# Reading a nanobody interface on Gb

The surface that this nanobody covers on Gb, a protein from Venturia, is mostly helical. It mixes polar glutamines with aromatic and aliphatic side chains, and takes in a phenylalanine from a loop. The structures and binding effects described here come from computation, and none is an experimental measurement.

Target sequence, possibly one domain of the full protein: MSIQEKYDDAYKNAKNLKGGDQQDQLDFYGWAKVASGADFAEAKRPGGFDFQGKYKYGAWEKVVMAGLSKERAQEEYVKRFEELKNKHGLKA

Starting nanobody, a VHH of 114 residues: QVQLVESGGGLVQAGGSLRLSCAASGSISSKSTRGWYRQAPGKQRELVAAIASNGKIDYADSVKGRFTLSRDNAKNTVYLQMNSLKPEDTAVYYCNVTYYNTYWGQGTQVTVSS

Structure prediction before any mutation:
């Protein structure tokens, strides 16, 4: 399978993981923004009390500042998905 | 899954004090923000106070100097000490915890009589 095909499968099934913590979810969010080709220059800055938005923005920014290409972000997403799948399993 | 239980609400005379508690159970990220919000009838839910993981606390202007937010990490509980209460503080008070997800408690009624 191509990396794009592996990524699409992981993205579709990430909601079905039986485990993982909120850091994993933020990491997935950041990788997915880059993997989908979203433009960080157009990202909305969260408002002063939008704490959830601040965490999401920061997760996206982290991937962008690390310089990950679309393909590299897809690879990181798939790697973490497979690790969590092996550790916790998927729902039916 | 995170469960939040508020307590400490009730009826109090203007000028009085109440202490709200919010105990959390389940897995909470050490990076989470813990907050108190309130909603009066017919109004939008508004921030009252929030504490970030680094200890920084934000207060709504309307409560500064009267309300104090604190955290007890051993009990996984946040507290809202409400002093010099006014009738306009009357609302349902909700605690939350936020990181990737936001989880809310069911709320506790605070009623301040004149």
């Amino acid at each position: 399978m191509s990396i794009q095909e592996k990524y699409d499968d992981a993205y579709k099934n990430a909601k079905n993981l039986k485990g993982g913590d909120q850091q994993d979810q933020l990491d997935f969010y950041g990788w997915a923004k880059v993997a989908s080709g979203a433009d960080f220059a157009e990202a909305k800055r969260p408002g002063g009390f939008d704490f959830q938005g601040k965490y999401k923005y920061g997760a996206w920014e982290k991937v962008v500042m690390a310089g990950l290409s679309k393909e590299r972000a897809q690879e990181e997403y798939v790697k973490r998905f497979e690790e969590l799948k092996n550790k916790h399993g998927l729902k039916a | 899954q995170v469960q939040l239980v508020e307590s400490g609400g009730g009826l109090v005379q203007a000028g009085g004090s109440l202490r709200l508690s919010c105990a959390a159970s389940g897995s909470i990220s050490s990076k989470s923000t813990r907050g108190w919000y309130r909603q009066a009838p017919g109004k939008q839910r508004e921030l009252v106070a929030a504490i970030a993981s680094n200890g920084k606390i934000d207060y709504a202007d309307s409560v500064k100097g009267r309300f104090t937010l604190s955290r007890d990490n051993a009990k996984n509980t946040v507290y809202l000490q409400m002093n010099s209460l006014k009738p306009e503080d009357t609302a349902v008070y909700y605690c939350n915890v936020t990181y990737y997800n936001t989880y809310w408690g069911q709320g506790t009624q605070v009623t301040v009589s004149s």

Numbering runs sequentially along each chain and follows no antibody scheme. Each step mutates the binder and is compared with the parent sequence, meaning the best design so far.

## CDR3 and neighboring CDR2

What happens with T98V and N101L in CDR3? Binder T98 rests against target F51 and Q52, while binder N101 hydrogen-bonds to target Q25 and, through its backbone, Q22. The pair is expected to enhance affinity and is carried forward. V98 adds target Y55 to its partners, L101 trades the Q25 bond for packing against Q22 while keeping the backbone bond, and binder T33 gains a backbone hydrogen bond to Y55. Nonpolar side chains probably suit these spots, though neither mutation can be credited alone.

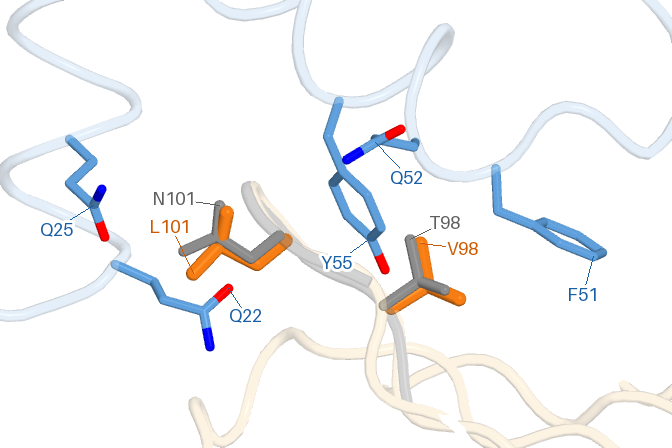
T98V and N101L are shown with old side chains in gray, new ones in orange, and target Q22, Q25, F51, Q52 and Y55 in blue. Only one of the repeated predictions is pictured each time, with dashes for its possible hydrogen bonds; the text goes by what most predictions agree on, which may be fewer bonds.

Does S53G matter, when this CDR2 serine has no lasting contact with Gb? The variant ranks better and becomes the parent sequence. G53 makes no steady contact either, so the interface offers no explanation. Glycine may let the loop bend more comfortably.

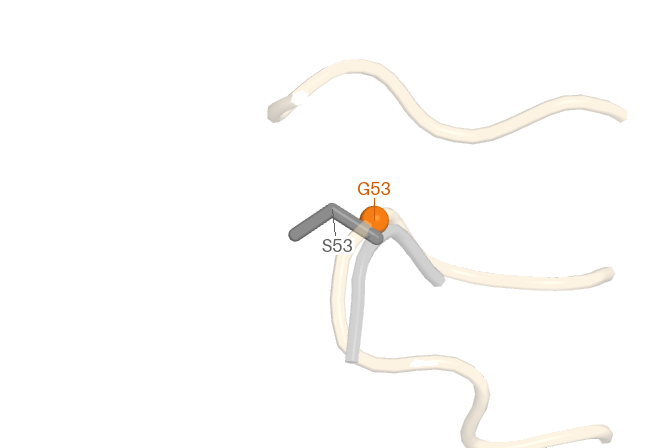
S53G is shown with no target residue close enough to draw.

How do V98I and Y100E fare together? Binder V98 touches target F51, Q52 and Y55. Binder Y100 lies against target Q25, L26, Y29 and K56, with backbone hydrogen bonds to Q22 and Q52. Predicted binding is sharply reduced, and no reliable pose emerges. Glutamate probably replaces a broad ring poorly on this partly nonpolar surface, although the larger isoleucine may share the blame.

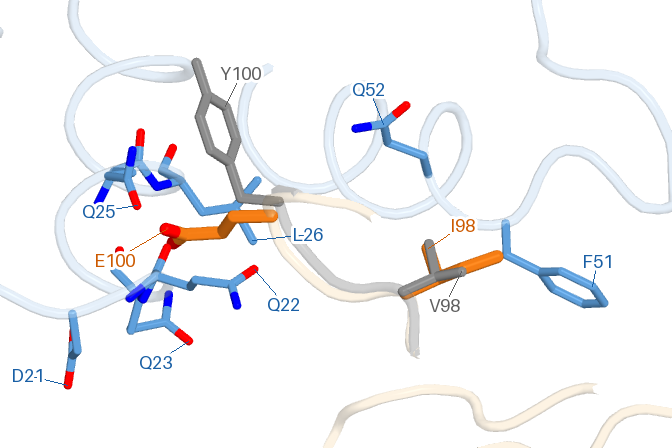
Y100E and V98I are overlaid on the parent's pose near target Q22, Q25, L26, F51 and Q52.

What follows from T102I and Y103N at the end of CDR3? Binder T102 only grazes target Q52, and binder Y103 does the same at Q22. The pair is predicted to stabilize the complex and is kept. I102 now packs against Q52, while N103 stays marginal. Isoleucine may cover the glutamine's methylene groups better, but its effect is not isolated.

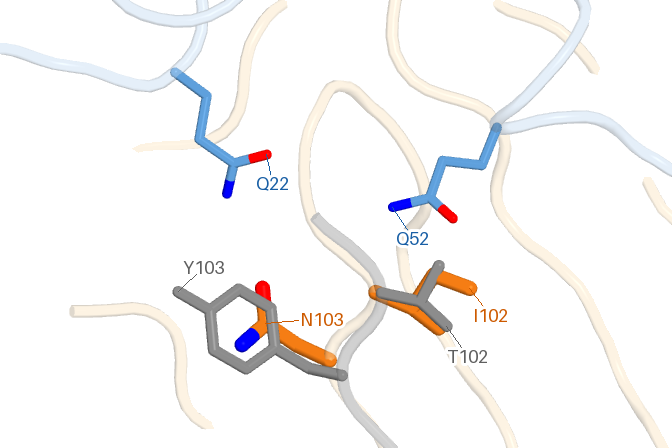
T102I and Y103N appear beside target Q22 and Q52.

What does Y100W do by itself, replacing the tyrosine that spans target Q25, L26, Y29 and K56? It ranks far worse, and the binder cannot be placed with confidence. The larger indole may be hard to accommodate in this parent sequence, though there are no modelled contacts to confirm that.

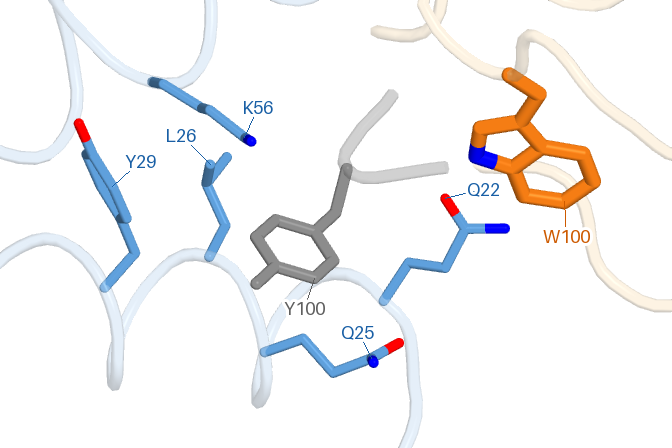
Y100W is overlaid on the parent's pose among target Q22, Q25, L26, Y29 and K56.

And if Y100W comes with A52L? Binder A52 in CDR2 has no steady target partner, whereas Y100 has those just described. This variant is expected to reduce affinity greatly and also lacks a dependable pose. Since Y100W alone does the same, the step says little about leucine.

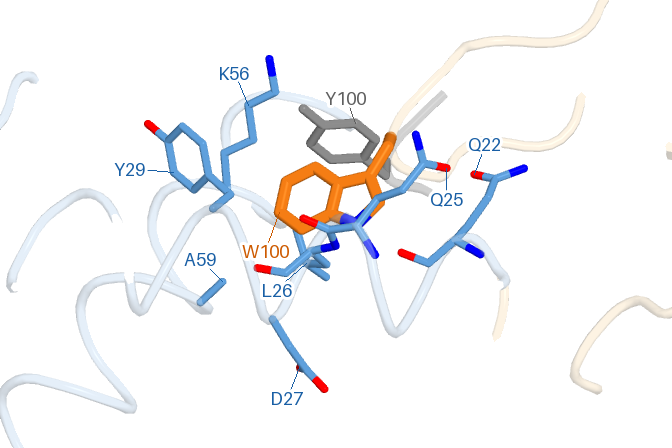
Y100W is overlaid on the parent's pose near target Q22, L26, Y29 and K56.

## Around target F49, F51 and Y55

What is the effect of V98R, where the binder's valine sits against target F51, Q52 and Y55? It is predicted to destabilize the complex severely, leaving no trustworthy pose. A long, charged side chain probably fits badly in a compact space bordered by aromatic rings.

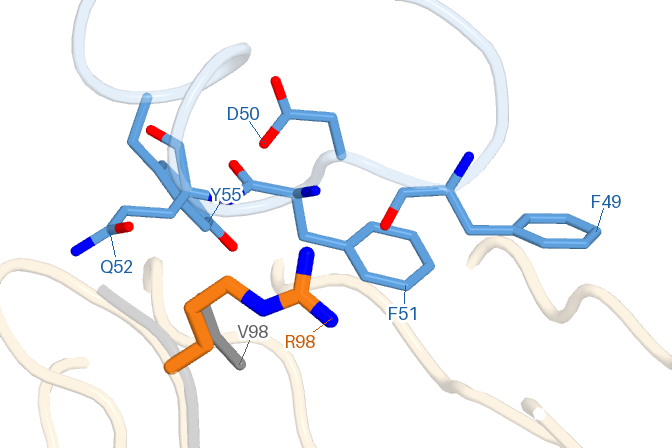
V98R is overlaid on the parent's pose near target F49, F51, Q52 and Y55.

How does CDR3 respond to Y99P and I102P? Binder Y99 packs against target Q22, Q23, L26 and Y55 and hydrogen-bonds to Q23, while binder I102 leans on Q52. The variant ranks far worse, with its placement unresolved. Proline restricts the backbone and removes its amide hydrogen, so a distorted loop could compound the loss of the tyrosine.

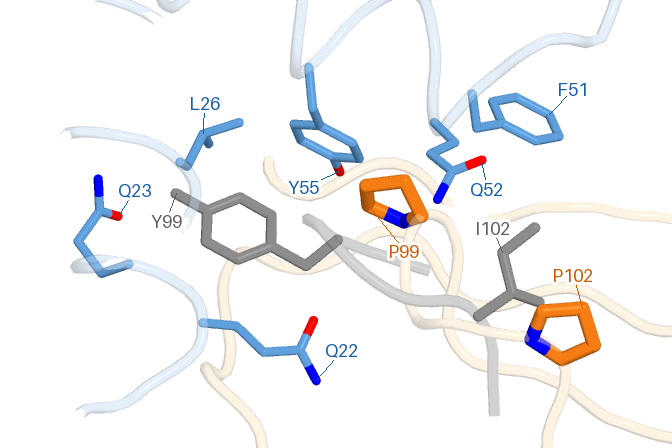
Y99P and I102P are overlaid on the parent's pose near target Q22, Q23, L26, Q52 and Y55.

Where do A50G and Y99L lead? Binder A50 in CDR2 touches target F51, and Y99 reaches from target Q22 and Q23 to L26 and Y55. Predicted binding is much reduced, and no convincing complex forms. Glycine removes the methyl group beside F51, and leucine lacks tyrosine's ring and hydroxyl. Either loss could be responsible.

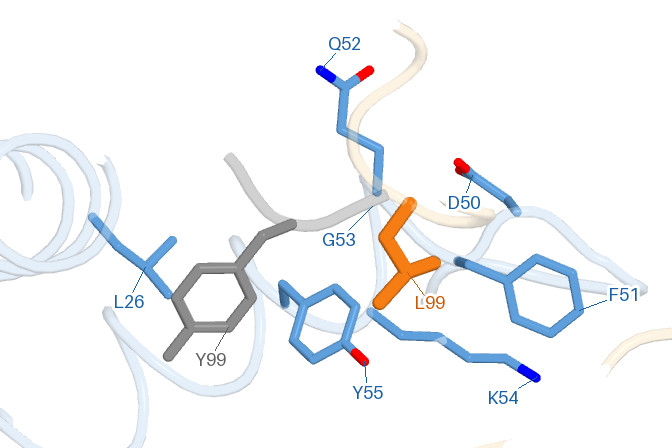
Y99L is overlaid on the parent's pose near target L26, F51, Q52 and Y55.

What about D58M with L101S? Binder D58 in CDR2 rests against target F49, and binder L101 meets Q22 through both packing and a backbone hydrogen bond. The pair is expected to reduce affinity substantially, and the pose is uncertain. Serine may offer Q22 too little surface, but methionine could also be at fault.

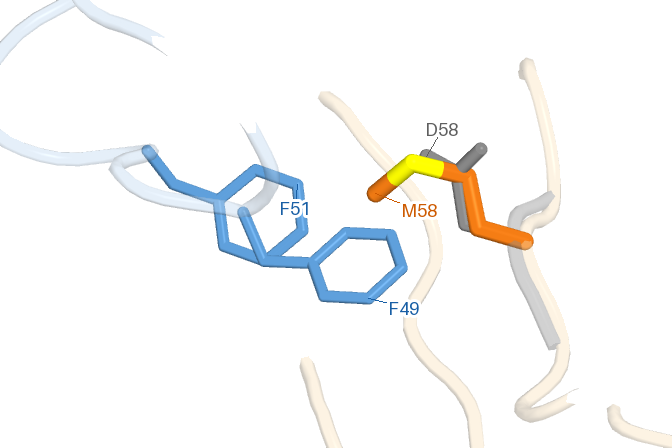
D58M is overlaid on the parent's pose beside target F49 and F51.

How do A50T and Y100L compare with the parent sequence, where A50 meets target F51 and Y100 covers target Q25, L26, Y29 and K56? They rank far worse and yield no credible pose. Threonine might crowd F51, or leucine might fail to cover the area that a flat ring does.

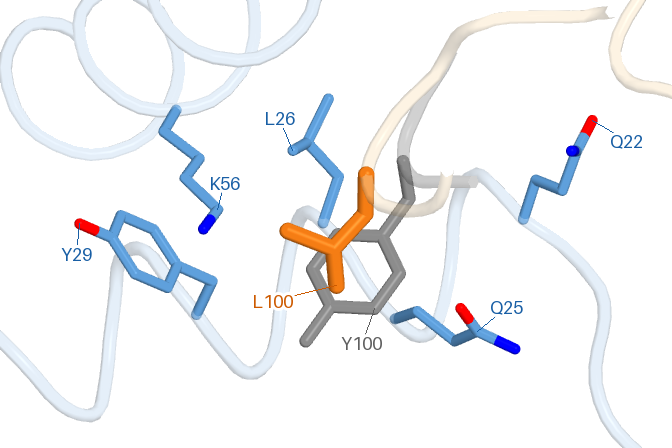
Y100L is shown with target Q22, Q25, L26, Y29 and K56.

What comes of D58A and I102R, which replace side chains packed against target F49 and Q52, respectively? They are predicted to destabilize the complex markedly, and the binder's position is unreliable. Alanine may fall short of F49, while arginine brings length and charge to a packing site. The two effects cannot be separated.

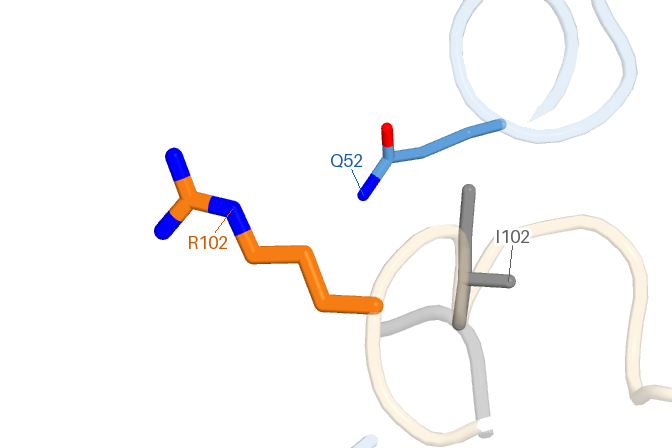
I102R is overlaid on the parent's pose beside target Q52.

## CDR1 and the adjoining loops

What happens when S32A accompanies Y100W? Binder S32 in CDR1 just brushes target Y55, and Y100 still lies across target Q25, L26, Y29 and K56. Predicted binding is improved, and both mutations enter the parent sequence. W100 preserves the tyrosine's packing and its backbone bonds to Q22 and Q52, and also packs against Q22. A32 remains barely in contact with Y55.

Y100W alone ranks far worse on the same parent sequence, so S32A makes the difference, although its contacts do not show how. It may subtly adjust the loops so that the indole fits. S32A is not tested alone, which leaves tryptophan's own contribution unknown.

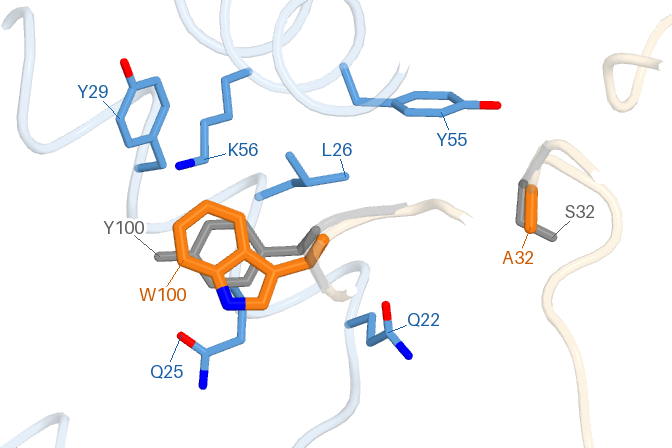
Y100W and S32A appear with target Q22, Q25, L26, Y29, Y55 and K56.

Do A52L and I57T register, given that neither CDR2 residue has a steady hold on Gb? The variant ranks far worse and has no reliable pose. No direct contact accounts for this, but the mutations may disturb the binder's own packing.

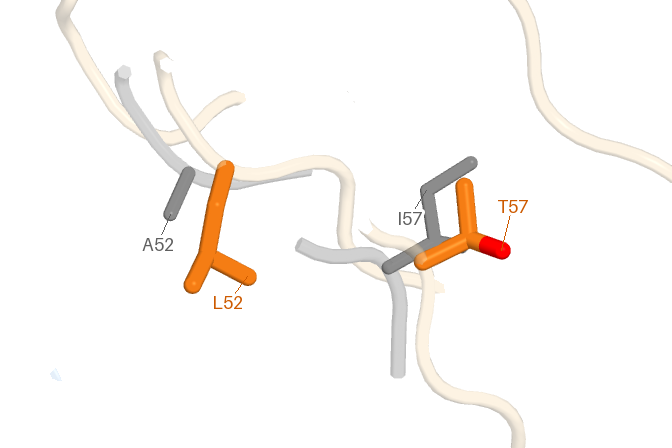
A52L and I57T are overlaid on the parent's pose, with no target residue near enough to draw.

How does the interface take T33Y and L101T? Binder T33 packs against target F51 and Y55 and bonds to Y55 through both side chain and backbone, while L101 engages target Q22. The pair is expected to reduce affinity steeply, with no well-defined complex. Tyrosine may be too bulky for the threonine's place, and T101 may cover Q22 less well than leucine.

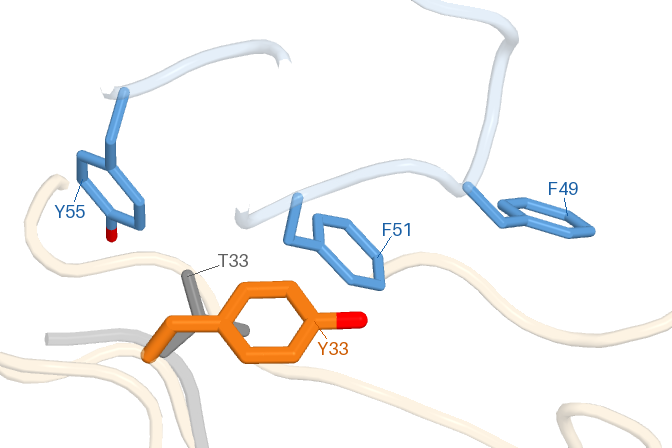
T33Y is overlaid on the parent's pose near target F49, F51 and Y55.

## CDR3 contacts and the CDR2 edge

What results from V98S and N103Q? Binder V98 nestles against target F51, Q52 and Y55, whereas N103 scarcely reaches target Q22. Predicted binding is greatly reduced. S98 only skims the valine's partners, Q103 remains marginal, and binder framework residue L47 loses its packing against F51. The smaller, polar serine is the likelier cause, as it seems to leave this aromatic patch underfilled.

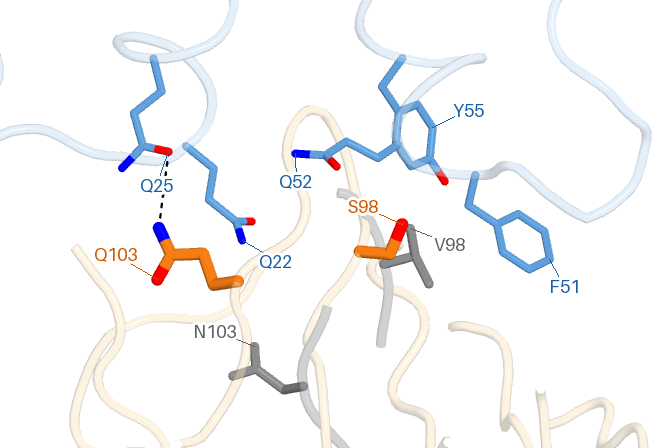
V98S and N103Q are shown with target Q22, Q25, F51, Q52 and Y55.

What do D58S and Y99H bring? Binder D58 touches target F49, and Y99 contacts target Q22, Q23, L26 and Y55, with a hydrogen bond to Q23. The variant ranks far worse. S58 still meets F49, but H99 retains only Y55. This suggests that histidine is too short to bridge the two target helices, although D58S may contribute.

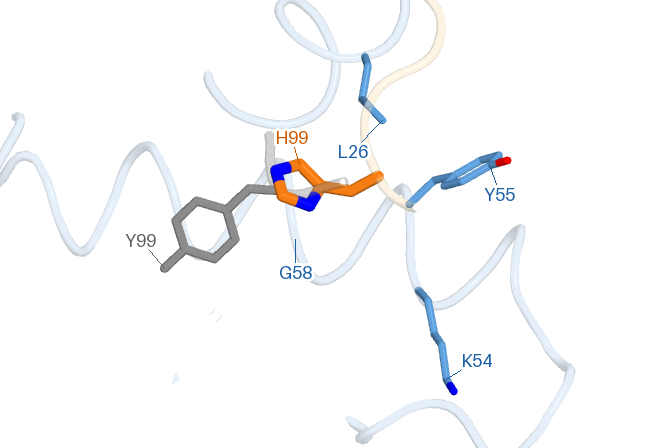
Y99H is shown near target L26, K54, Y55 and G58, with the old binder laid onto the new pose.

Does N54S, at a CDR2 position with no persistent target contact, make a difference? Predicted binding is essentially unchanged, and the parent sequence stays as it is. Serine also makes no steady contact, consistent with one small polar residue replacing another away from the interface.

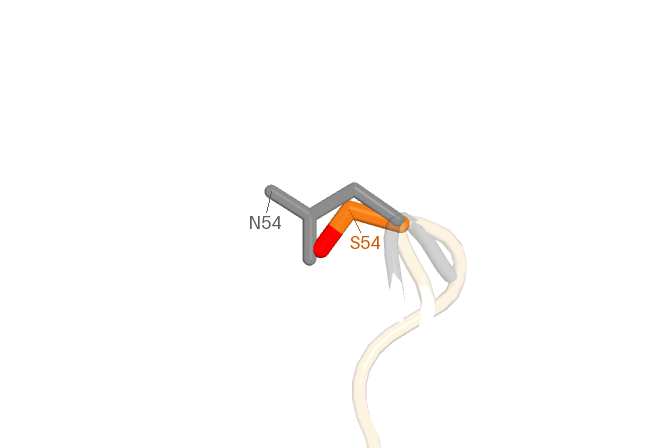
N54S is shown with no target residue within drawing range.

What does L101N do, restoring the starting residue where leucine packs against target Q22 and bonds to it through the backbone? It is predicted to destabilize the complex strongly. The pose shifts, N101 has no steady contact, and binder V98 loses target Y55. Asparagine does bond to Q22 and Q25 in the starting design, so the reliance on leucine probably depends on the other mutations now present.

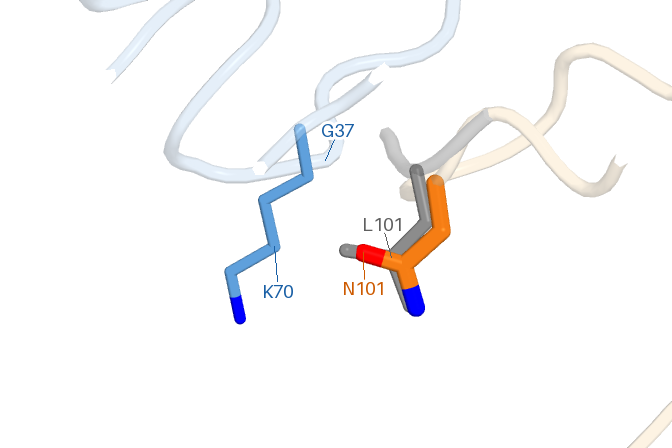
L101N is shown near target G37 and K70, with the old binder laid onto the new pose.

## The whole interface

The best design comes from the step pairing S32A with Y100W, and it also carries S53G, T98V, N101L, T102I and Y103N. It ranks far better than the start, and its interface is predicted with confidence.

Final sequence: QVQLVESGGGLVQAGGSLRLSCAASGSISSKATRGWYRQAPGKQRELVAAIAGNGKIDYADSVKGRFTLSRDNAKNTVYLQMNSLKPEDTAVYYCNVVYWLINWGQGTQVTVSS

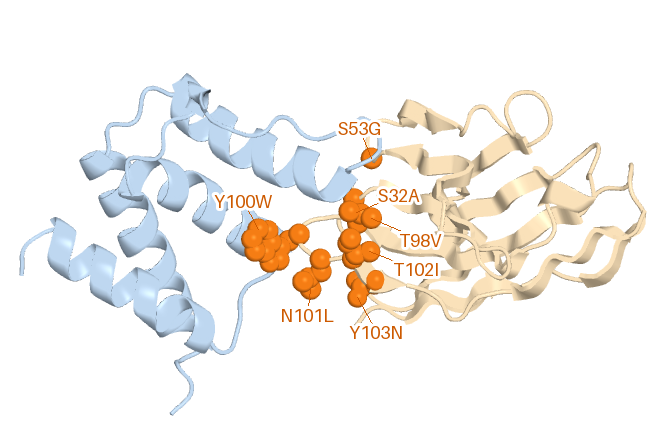
The final complex shows the target in pale blue, the binder in pale orange, and side chains that differ from the start as orange spheres.

The predictions favor a binder whose CDR3 carries most of the interface. They favor compact, nonpolar valine at 98 against target F51, Q52 and Y55, and tyrosine at 99 to reach Y55 while bonding to Q23. Position 100 suits an aromatic ring over target L26 and Y29, with tryptophan favored only alongside binder A32. Leucine at 101 and isoleucine at 102 pack against target Q22 and Q52, supplementing the loop's backbone hydrogen bonds to those glutamines.

Outside CDR3, the favored design keeps binder K31 and T33 bonded to target Y55, binder L47, A50 and D58 against the target's F49 and F51 patch, and glycine at 53. The predictions disfavor arginine at 98 and a return to asparagine at 101. With less certainty, because the mutations come in pairs, they also argue against serine at 98, replacing Y99, removing the ring at 100, placing prolines in CDR3, or adding bulk at 33, 50 and 52.